# Shaping a minibinder against a bacterial DUF5655 protein

Our target is a DUF5655 domain-containing protein from bacteria.

Target sequence: MSFQAYLDTVKKQTGMDPADFRAAAEAKGLLADGVKTGEIVAWLAADYELGRGHAMAIVATLKPTRAADKSDDPVAAHFTGAKSHWRATFDRLVSSAGEFGPVALAPTNSYIGLTKGRAKFAIVAVTADRLDVGIKLKGAEPTHRIEAAGSWNSMVTHRVRITDPAQLDDELLDWLRRAYEAV

Starting binder sequence: SLLKKQLKEIKEMLNALYFIADVIEDTISDYNNETSKKKKKELKQAIKAFMNDYAFFYGEEMALIKEFLKDLQ

Backbone model:
Amino acid sequence: MSFQAYLDTVKKQTGMDPADFRAAAEAKGLLADGVKTGEIVAWLAADYELGRGHAMAIVATLKPTRAADKSDDPVAAHFTGAKSHWRATFDRLVSSAGEFGPVALAPTNSYIGLTKGRAKFAIVAVTADRLDVGIKLKGAEPTHRIEAAGSWNSMVTHRVRITDPAQLDDELLDWLRRAYEAV
Amino acid sequence: SLLKKQLKEIKEMLNALYFIADVIEDTISDYNNETSKKKKKELKQAIKAFMNDYAFFYGEEMALIKEFLKDLQ
Repeated sequence: MSFQAYLDTVKKQTGMDPADFRAAAEAKGLLADGVKTGEIVAWLAADYELGRGHAMAIVATLKPTRAADKSDDPVAAHFTGAKSHWRATFDRLVSSAGEFGPVALAPTNSYIGLTKGRAKFAIVAVTADRLDVGIKLKGAEPTHRIEAAGSWNSMVTHRVRITDPAQLDDELLDWLRRAYEAV
Repeated sequence: SLLKKQLKEIKEMLNALYFIADVIEDTISDYNNETSKKKKKELKQAIKAFMNDYAFFYGEEMALIKEFLKDLQ
């Protein structure tokens, strides 16, 4: 039996689809932070007489799934949980790089590549505490701040570790522009 | 196509399995942090119930995979 078949059976038995259950759950405060899944399951069993499998199918539709978020936007997967505060800085970096010319995003599991056509000129890797920018600019002299990448990532020549959004400044953007123009 | 439709159903069930696994993880965290003997027992029963839910949907996923392979022949 498919997942949709469980939802269809619930619709037939109750007259309600997932949107209707969402509205009912919201009215009861069951979508608030800290509400446990078992409480929602108990509510569905009590008020709608749903069996365990059907109740779990409905609960799975009531909250945004991590898998649905992942499949819809692979870039967003890099900014979940403790990393979420870096999203605004990443968006500003991409917007600024877009002023150099067309930029495409090439997310992997470990980092987000920035490309001009098919040529990678930079990468972004995010942790809770850092947004690391890899720059592909052969022959440019490293600085204390804009260090040689070493073994960190073979696709780039330099790494900049930023811990504060303000460190995405004109110097870093100039290095990104030079890398963009070199590819 | 029929194969793409069946794969979509398999992926939707995989999403449900992922969700249940997240619920189990959260419930295990609650269990590990709980100090009340009564509440800890209740959380242990909830973990068991959610794992049984996972096993049930896992059986449905396997049935969808078997049907995919049957129709591939």

All the structures and binding effects here are model predictions, so experiments might tell a different story.

## Design 1: Glu9→His/Val23→Lys

Let's begin on the binder's first helix, where Glu9 rests against target Ser2 and Val23 against target Thr37.

Replacing both is predicted to be deleterious, and the starting design remains the running best. The variant has no reliable placement on the target, so we cannot read its contacts. A long, charged lysine may fit poorly where a compact valine sat, though the histidine could also contribute.

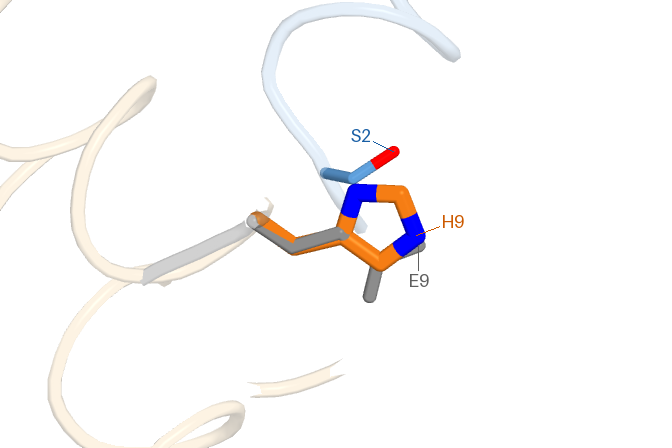
Glu9→His near target Ser2, overlaid on the earlier pose, with the old side chain gray, the new one orange and the target blue. In every panel, a dashed line is a polar contact in that particular model; a bond that most other predictions lack is treated as absent in the text.

## Design 2: Glu12→Met/Phe57→Gln

Binder Glu12, on the first helix, only grazes target Phe3 and Gln4. Binder Phe57, on the second, lies against target Tyr6, Gly53 and Met56.

The prediction is deleterious, and we keep neither replacement. Again, no dependable binding arrangement emerges. My suspicion falls on position 57, since a polar amide is a poor substitute for an aromatic ring on a largely nonpolar surface.

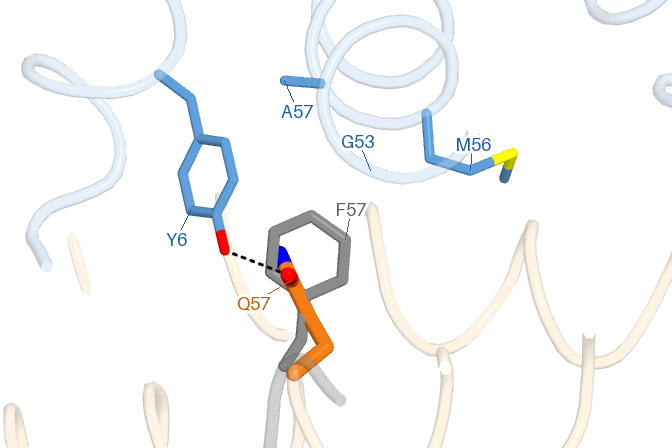
Phe57→Gln among target Tyr6, Gly53, Met56 and Ala57.

## Design 3: Glu9→Arg/Phe56→Tyr

We return to binder Glu9, beside target Ser2, and also replace second-helix Phe56, which leans on target Tyr6.

This pair is predicted to be deleterious and is dropped. The binder's position becomes uncertain, leaving no contacts to explain why. Either the reversed charge or the added hydroxyl could be responsible.

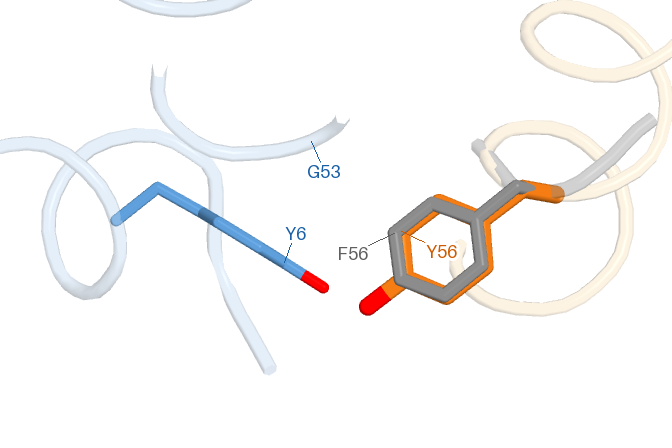
Phe56→Tyr near target Tyr6 and Gly53, overlaid on the earlier pose.

## Design 4: Asp22→Gln/Phe50→Tyr

On the binder's first helix, Asp22 touches target Arg66. On its second, Phe50 sits against target Thr37 and Met56.

The predicted effect is neutral, so the running best stands. The binder shifts, bringing its Gln22 and Tyr18 against target Thr65. Its new Tyr50 contacts target Thr37 and hydrogen-bonds to the backbone of target Gly38. These gains may simply offset the packing that position 50 loses with Met56.

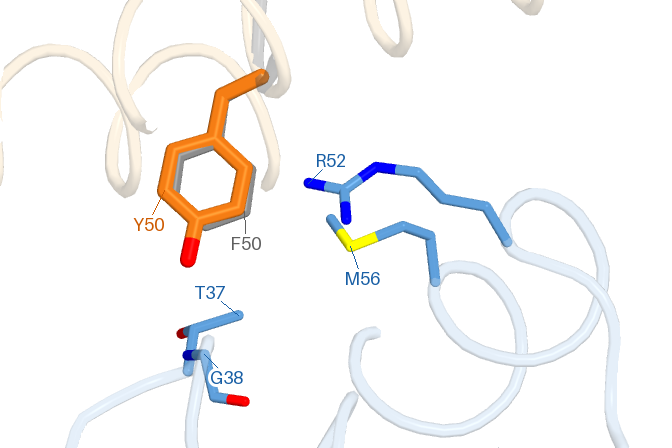
Phe50→Tyr with target Thr37, Gly38, Arg52 and Met56, the old binder overlaid on the new pose.

## Design 5: Phe19→Met/Phe50→Asn

Now we replace a ring on each helix. Binder Phe19 covers target Val59 and Ala60, while binder Phe50 meets target Thr37 and Met56.

Together, the replacements are predicted to be deleterious, and both rings stay. The variant cannot be placed with confidence. Plausibly, a small, polar asparagine and a flexible methionine offer too little firm nonpolar surface to seat the helices.

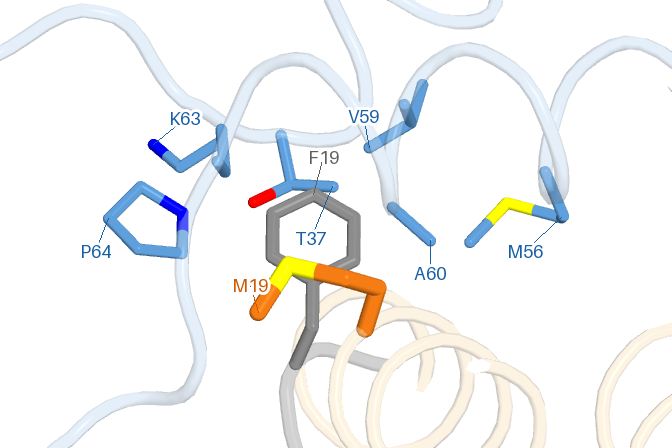
Phe19→Met with nearby target residues, including Met56, Val59, Ala60 and Lys63.

## Design 6: Phe50→Ile/Glu60→Ile

Both sites are on the binder's second helix. Phe50 contacts target Thr37 and Met56, and Glu60 lies against target Met1, hydrogen-bonding to its backbone.

The computed result is deleterious, so we still hold the starting design. There is no trustworthy pose to inspect. Isoleucine's side chain cannot make that hydrogen bond, however, and its branched shape may be a poor stand-in for a flat ring.

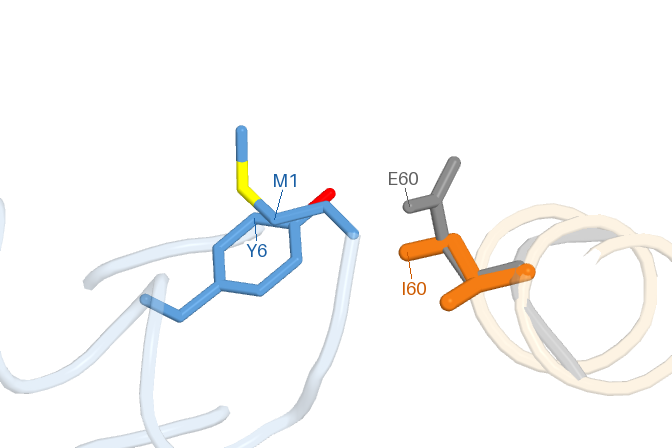
Glu60→Ile near target Met1 and Tyr6, overlaid on the earlier pose.

## Design 7: Lys11→Glu/Ala16→Phe

Back on the binder's first helix, Lys11 makes no lasting contact with the target, and Ala16 touches target Phe3.

This design is predicted to be strongly beneficial and becomes the running best. Binder Phe16 reaches across target Phe3, Met56, Ala57 and Ala60, while Glu11 stays out of the interface. As the pose shifts, binder Asp53 loses its packing with target Met56, and binder Phe56 eases away from target Tyr6. The new ring probably fills a hydrophobic space that alanine left open, although both replacements arrive together.

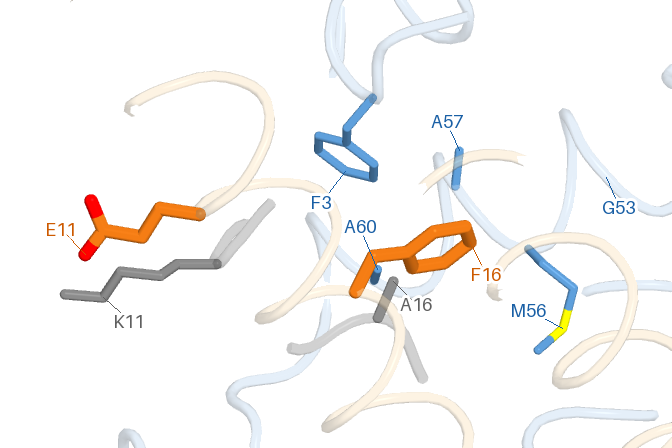
Ala16→Phe/Lys11→Glu, shown with target Phe3, Gly53, Met56, Ala57 and Ala60.

## Design 8: Phe50→Leu/Phe56→Gln

In our new running best, binder Phe50 still meets target Thr37 and Met56, while binder Phe56 only brushes target Tyr6.

The pair is predicted to be deleterious, and we set it aside. Gln56 brushes Tyr6 much as before, but Leu50 makes only faint contact with target Arg52 and Met56. That points toward position 50, where leucine seems to lack the ring's reach.

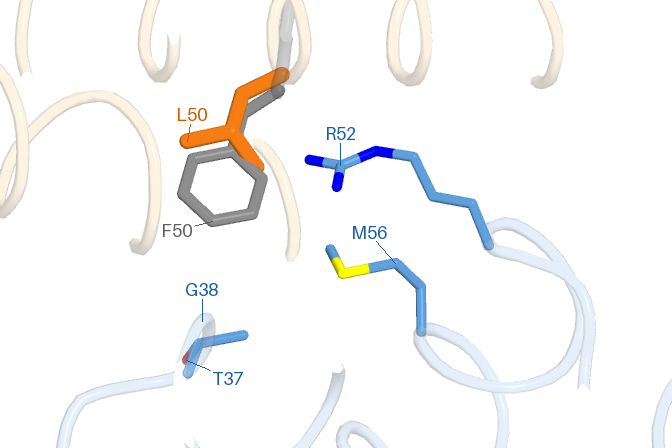
Phe50→Leu among target Thr37, Gly38, Arg52 and Met56.

## Design 9: Lys4→Glu/Ala49→Glu

Binder Lys4, early in the first helix, has no consistent partner on the target. Binder Ala49, on the second helix, just reaches target Arg52.

Here the prediction is beneficial, and both replacements join the running best. Glu49 forms a salt bridge with Arg52, and neighboring binder Phe50 now settles against that arginine too. Pairing opposite charges is the likeliest explanation, though Glu4 might help indirectly.

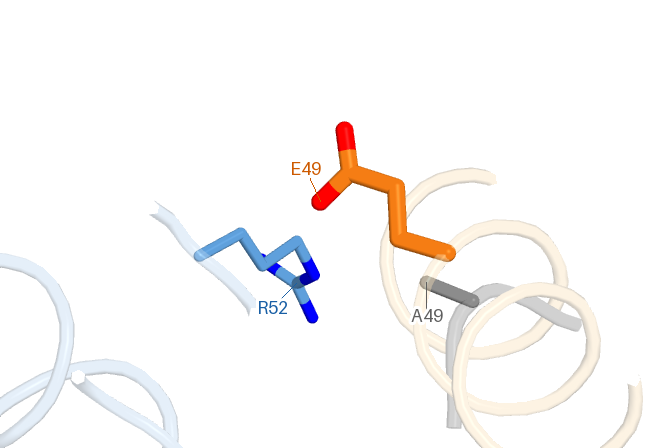
Ala49→Glu beside target Arg52.

## Design 10: Glu49→Gly/Phe50→Ser

What happens when we change those two binder neighbors together? Glu49 pairs with target Arg52, and Phe50 contacts target Thr37, Arg52 and Met56.

The change is predicted to be strongly deleterious and is not kept. The binder moves, with Gly49 and Ser50 scarcely reaching Arg52. Losing the salt bridge and the aromatic packing at once probably explains the size of the drop, and glycine may also loosen the helix.

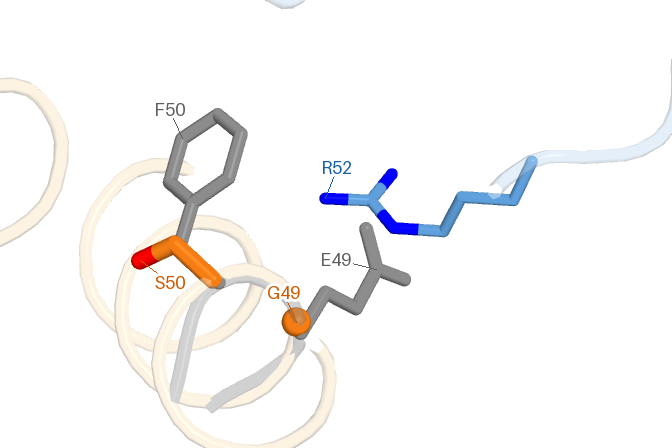
Glu49→Gly/Phe50→Ser near target Arg52, the old binder overlaid on the new pose.

## Design 11: Glu11→Lys/Glu49→Ala

Next, two binder positions return to their starting residues. Glu11 has no regular target contact, whereas Glu49 bridges to target Arg52.

This reversal is predicted to be deleterious, so both glutamates stay. Lys11 finds no partner, and Ala49 hardly touches Arg52. The result fits a useful salt bridge at position 49, without excluding a charge effect from position 11.

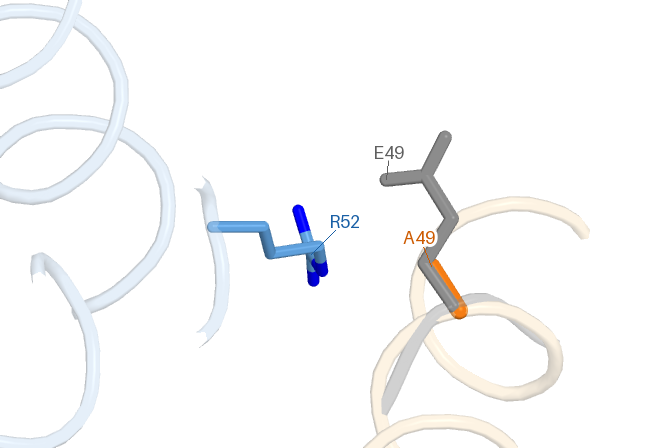
Glu49→Ala beside target Arg52, the old binder overlaid on the new pose.

## Design 12: Asp30→Glu/Met51→Glu

Binder Asp30, late in the first helix, makes a salt bridge with target Lys36. Binder Met51, on the second, has no stable contact with the target.

We get a beneficial prediction and carry both replacements forward. Glu30 keeps the bridge, Glu51 stays off the interface, and binder Phe50 loses its packing against target Arg52. These contacts do not explain the gain. Glutamate's greater preference for helices over aspartate, or the extra negative charge, might contribute.

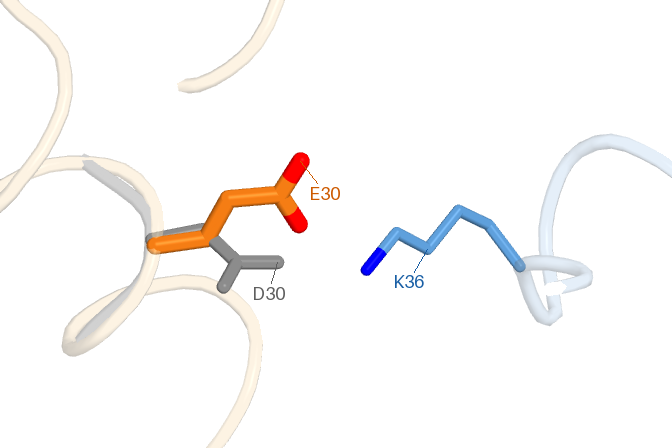
Asp30→Glu beside target Lys36, the old binder overlaid on the new pose.

## Design 13: Glu30→Ala/Leu64→Phe

Here binder Glu30 is paired with target Lys36, and binder Leu64, far along the second helix, rests on target Ser2.

The predicted effect is deleterious, leaving the running best unchanged. Ala30 only skims Lys36, Phe64 makes no sustained target contact, and binder Glu60 loses both its packing and its hydrogen bond with target Met1. The bulkier ring may unsettle the fit around the target's N-terminus, though we cannot separate that from the loss at Lys36.

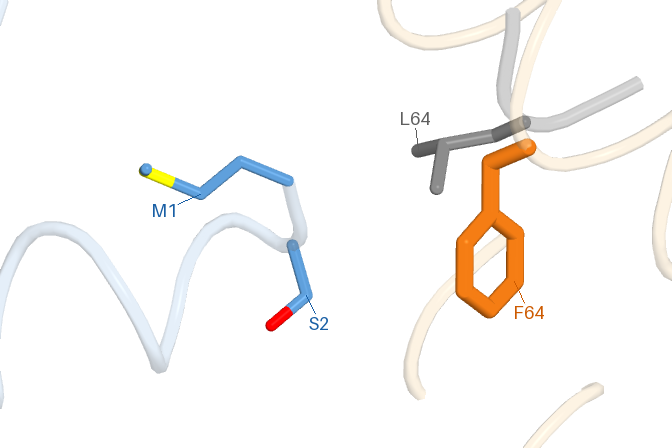
Leu64→Phe near target Met1 and Ser2.

## Design 14: Asp53→His/Phe56→Tyr

Staying on the binder's second helix, Asp53 lies against target Arg52 and forms a salt bridge with it. Phe56 lightly touches target Tyr6.

This combination is predicted to be strongly deleterious, and we discard it. In a shifted pose, Tyr56 hydrogen-bonds to Tyr6, binder His53, Phe19 and Ile20 contact target Met56, and binder Glu30 gains packing with target Lys36. But the salt bridge from position 53 is gone, and binder Phe50 leaves target Thr37. Apparently the new contacts cannot make up for those losses.

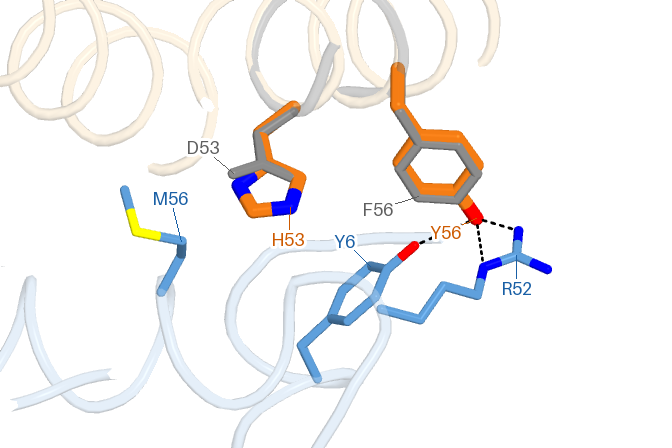
Asp53→His/Phe56→Tyr with target Tyr6, Arg52 and Met56, the old binder overlaid on the new pose.

## Design 15: Phe19→Met/Phe50→Asn

We saw this pair in design 5, but the binder has since changed. Its Phe19 now covers target Val59, Ala60 and Lys63, and its Phe50 meets target Thr37 and Met56.

This time the prediction is strongly deleterious, and the running best holds. Met19 retains Val59 and Ala60 but loses Lys63, while Asn50 merely grazes target Arg52. Position 50 gives up more of its packing, so it probably bears more of the cost.

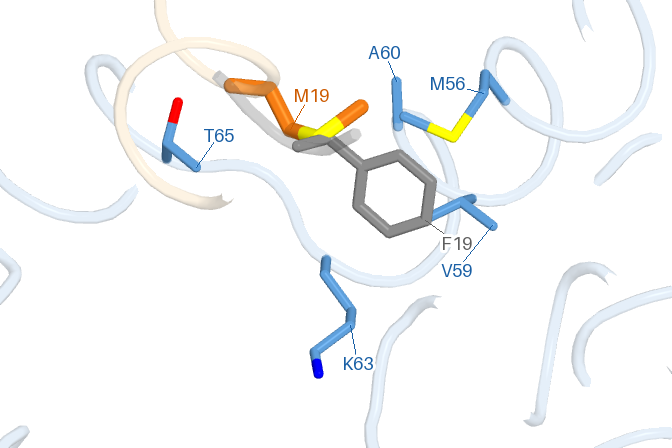
Phe19→Met among target Met56, Val59, Ala60, Lys63 and Thr65.

## Design 16: Glu9→Asn/Glu30→Gln

Two acids on the binder's first helix become amides. Glu9 touches target Ser2, and Glu30 forms the salt bridge with target Lys36.

The replacements are predicted to be neutral and are not adopted. Asn9 still touches Ser2, and Gln30 lies against Lys36 without the charge pairing. That salt bridge therefore seems dispensable, at least when a polar side chain maintains contact.

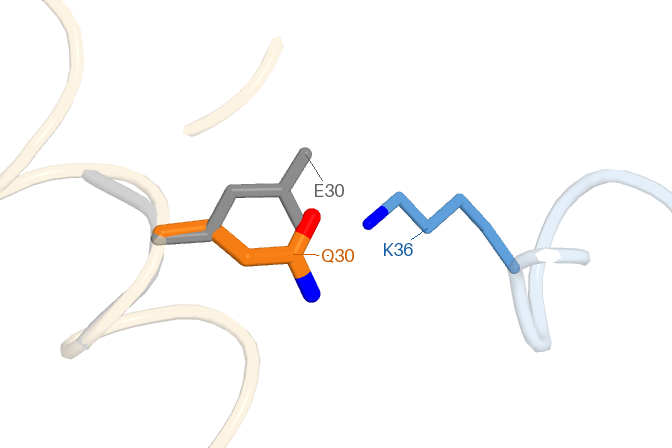
Glu30→Gln beside target Lys36, the old binder overlaid on the new pose.

## Design 17: Glu30→Asp/Gln45→Lys

We shorten binder Glu30, the partner of target Lys36, and replace second-helix Gln45, which has no persistent target contact.

Neutral is again the prediction, so the running best stays. Asp30 preserves the salt bridge, and Lys45 remains unengaged. Either acid appears to serve at position 30, which hints that Glu51 mattered in design 12, although no design tests it alone.

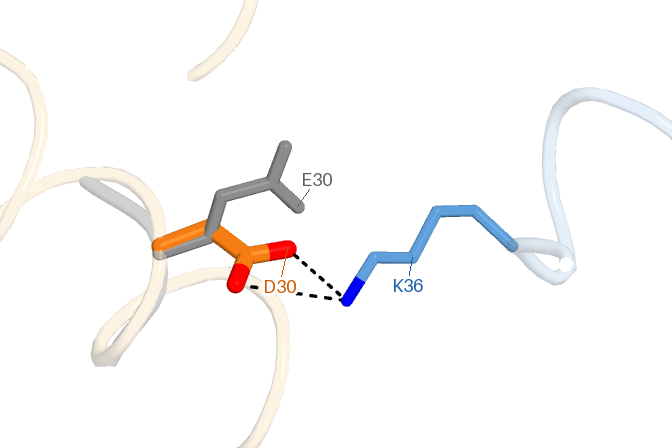
Glu30→Asp beside target Lys36, the old binder overlaid on the new pose.

## What this target wants from a binder

Our overall best is design 12, which carries Lys4→Glu/Lys11→Glu/Ala16→Phe/Asp30→Glu/Ala49→Glu/Met51→Glu. Relative to the start, this set is predicted to be strongly beneficial, and its interface is modelled with confidence.

Final binder sequence: SLLEKQLKEIEEMLNFLYFIADVIEDTISEYNNETSKKKKKELKQAIKEFENDYAFFYGEEMALIKEFLKDLQ

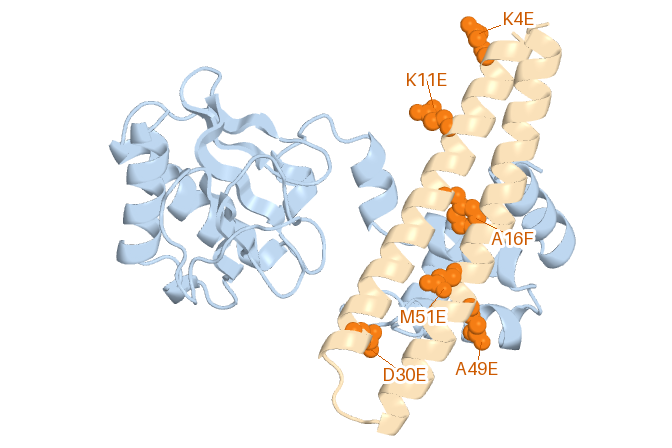
The whole final complex, with the target pale blue, the binder pale orange and side chains that differ from the start as orange spheres.

So what should we take away? Replacements always came in pairs, so individual roles are inferences. First, the predictions favor aromatic rings over the target's nonpolar surface. Binder Phe16 spans target Phe3, Met56, Ala57 and Ala60. Binder Phe19 covers target Val59, Ala60 and Lys63, and binder Phe57 meets target Tyr6 and Gly53. At binder position 50, beside target Thr37 and Met56, phenylalanine serves and tyrosine appears tolerated, but every design without a ring there fares worse.

Second, the predictions favor acids at binder positions 49 and 53, both paired with target Arg52. Binder position 30, facing target Lys36, is more forgiving and accepts glutamate, aspartate or glutamine. Around the edges, they favor keeping the binder's compact Val23 on target Thr37, its Leu64 on target Ser2, and its Glu60 hydrogen-bonded to target Met1 and Tyr6.

Finally, the predictions argue against replacing the central rings with smaller or polar side chains, and against giving up an Arg52 salt bridge, even when new contacts appear elsewhere.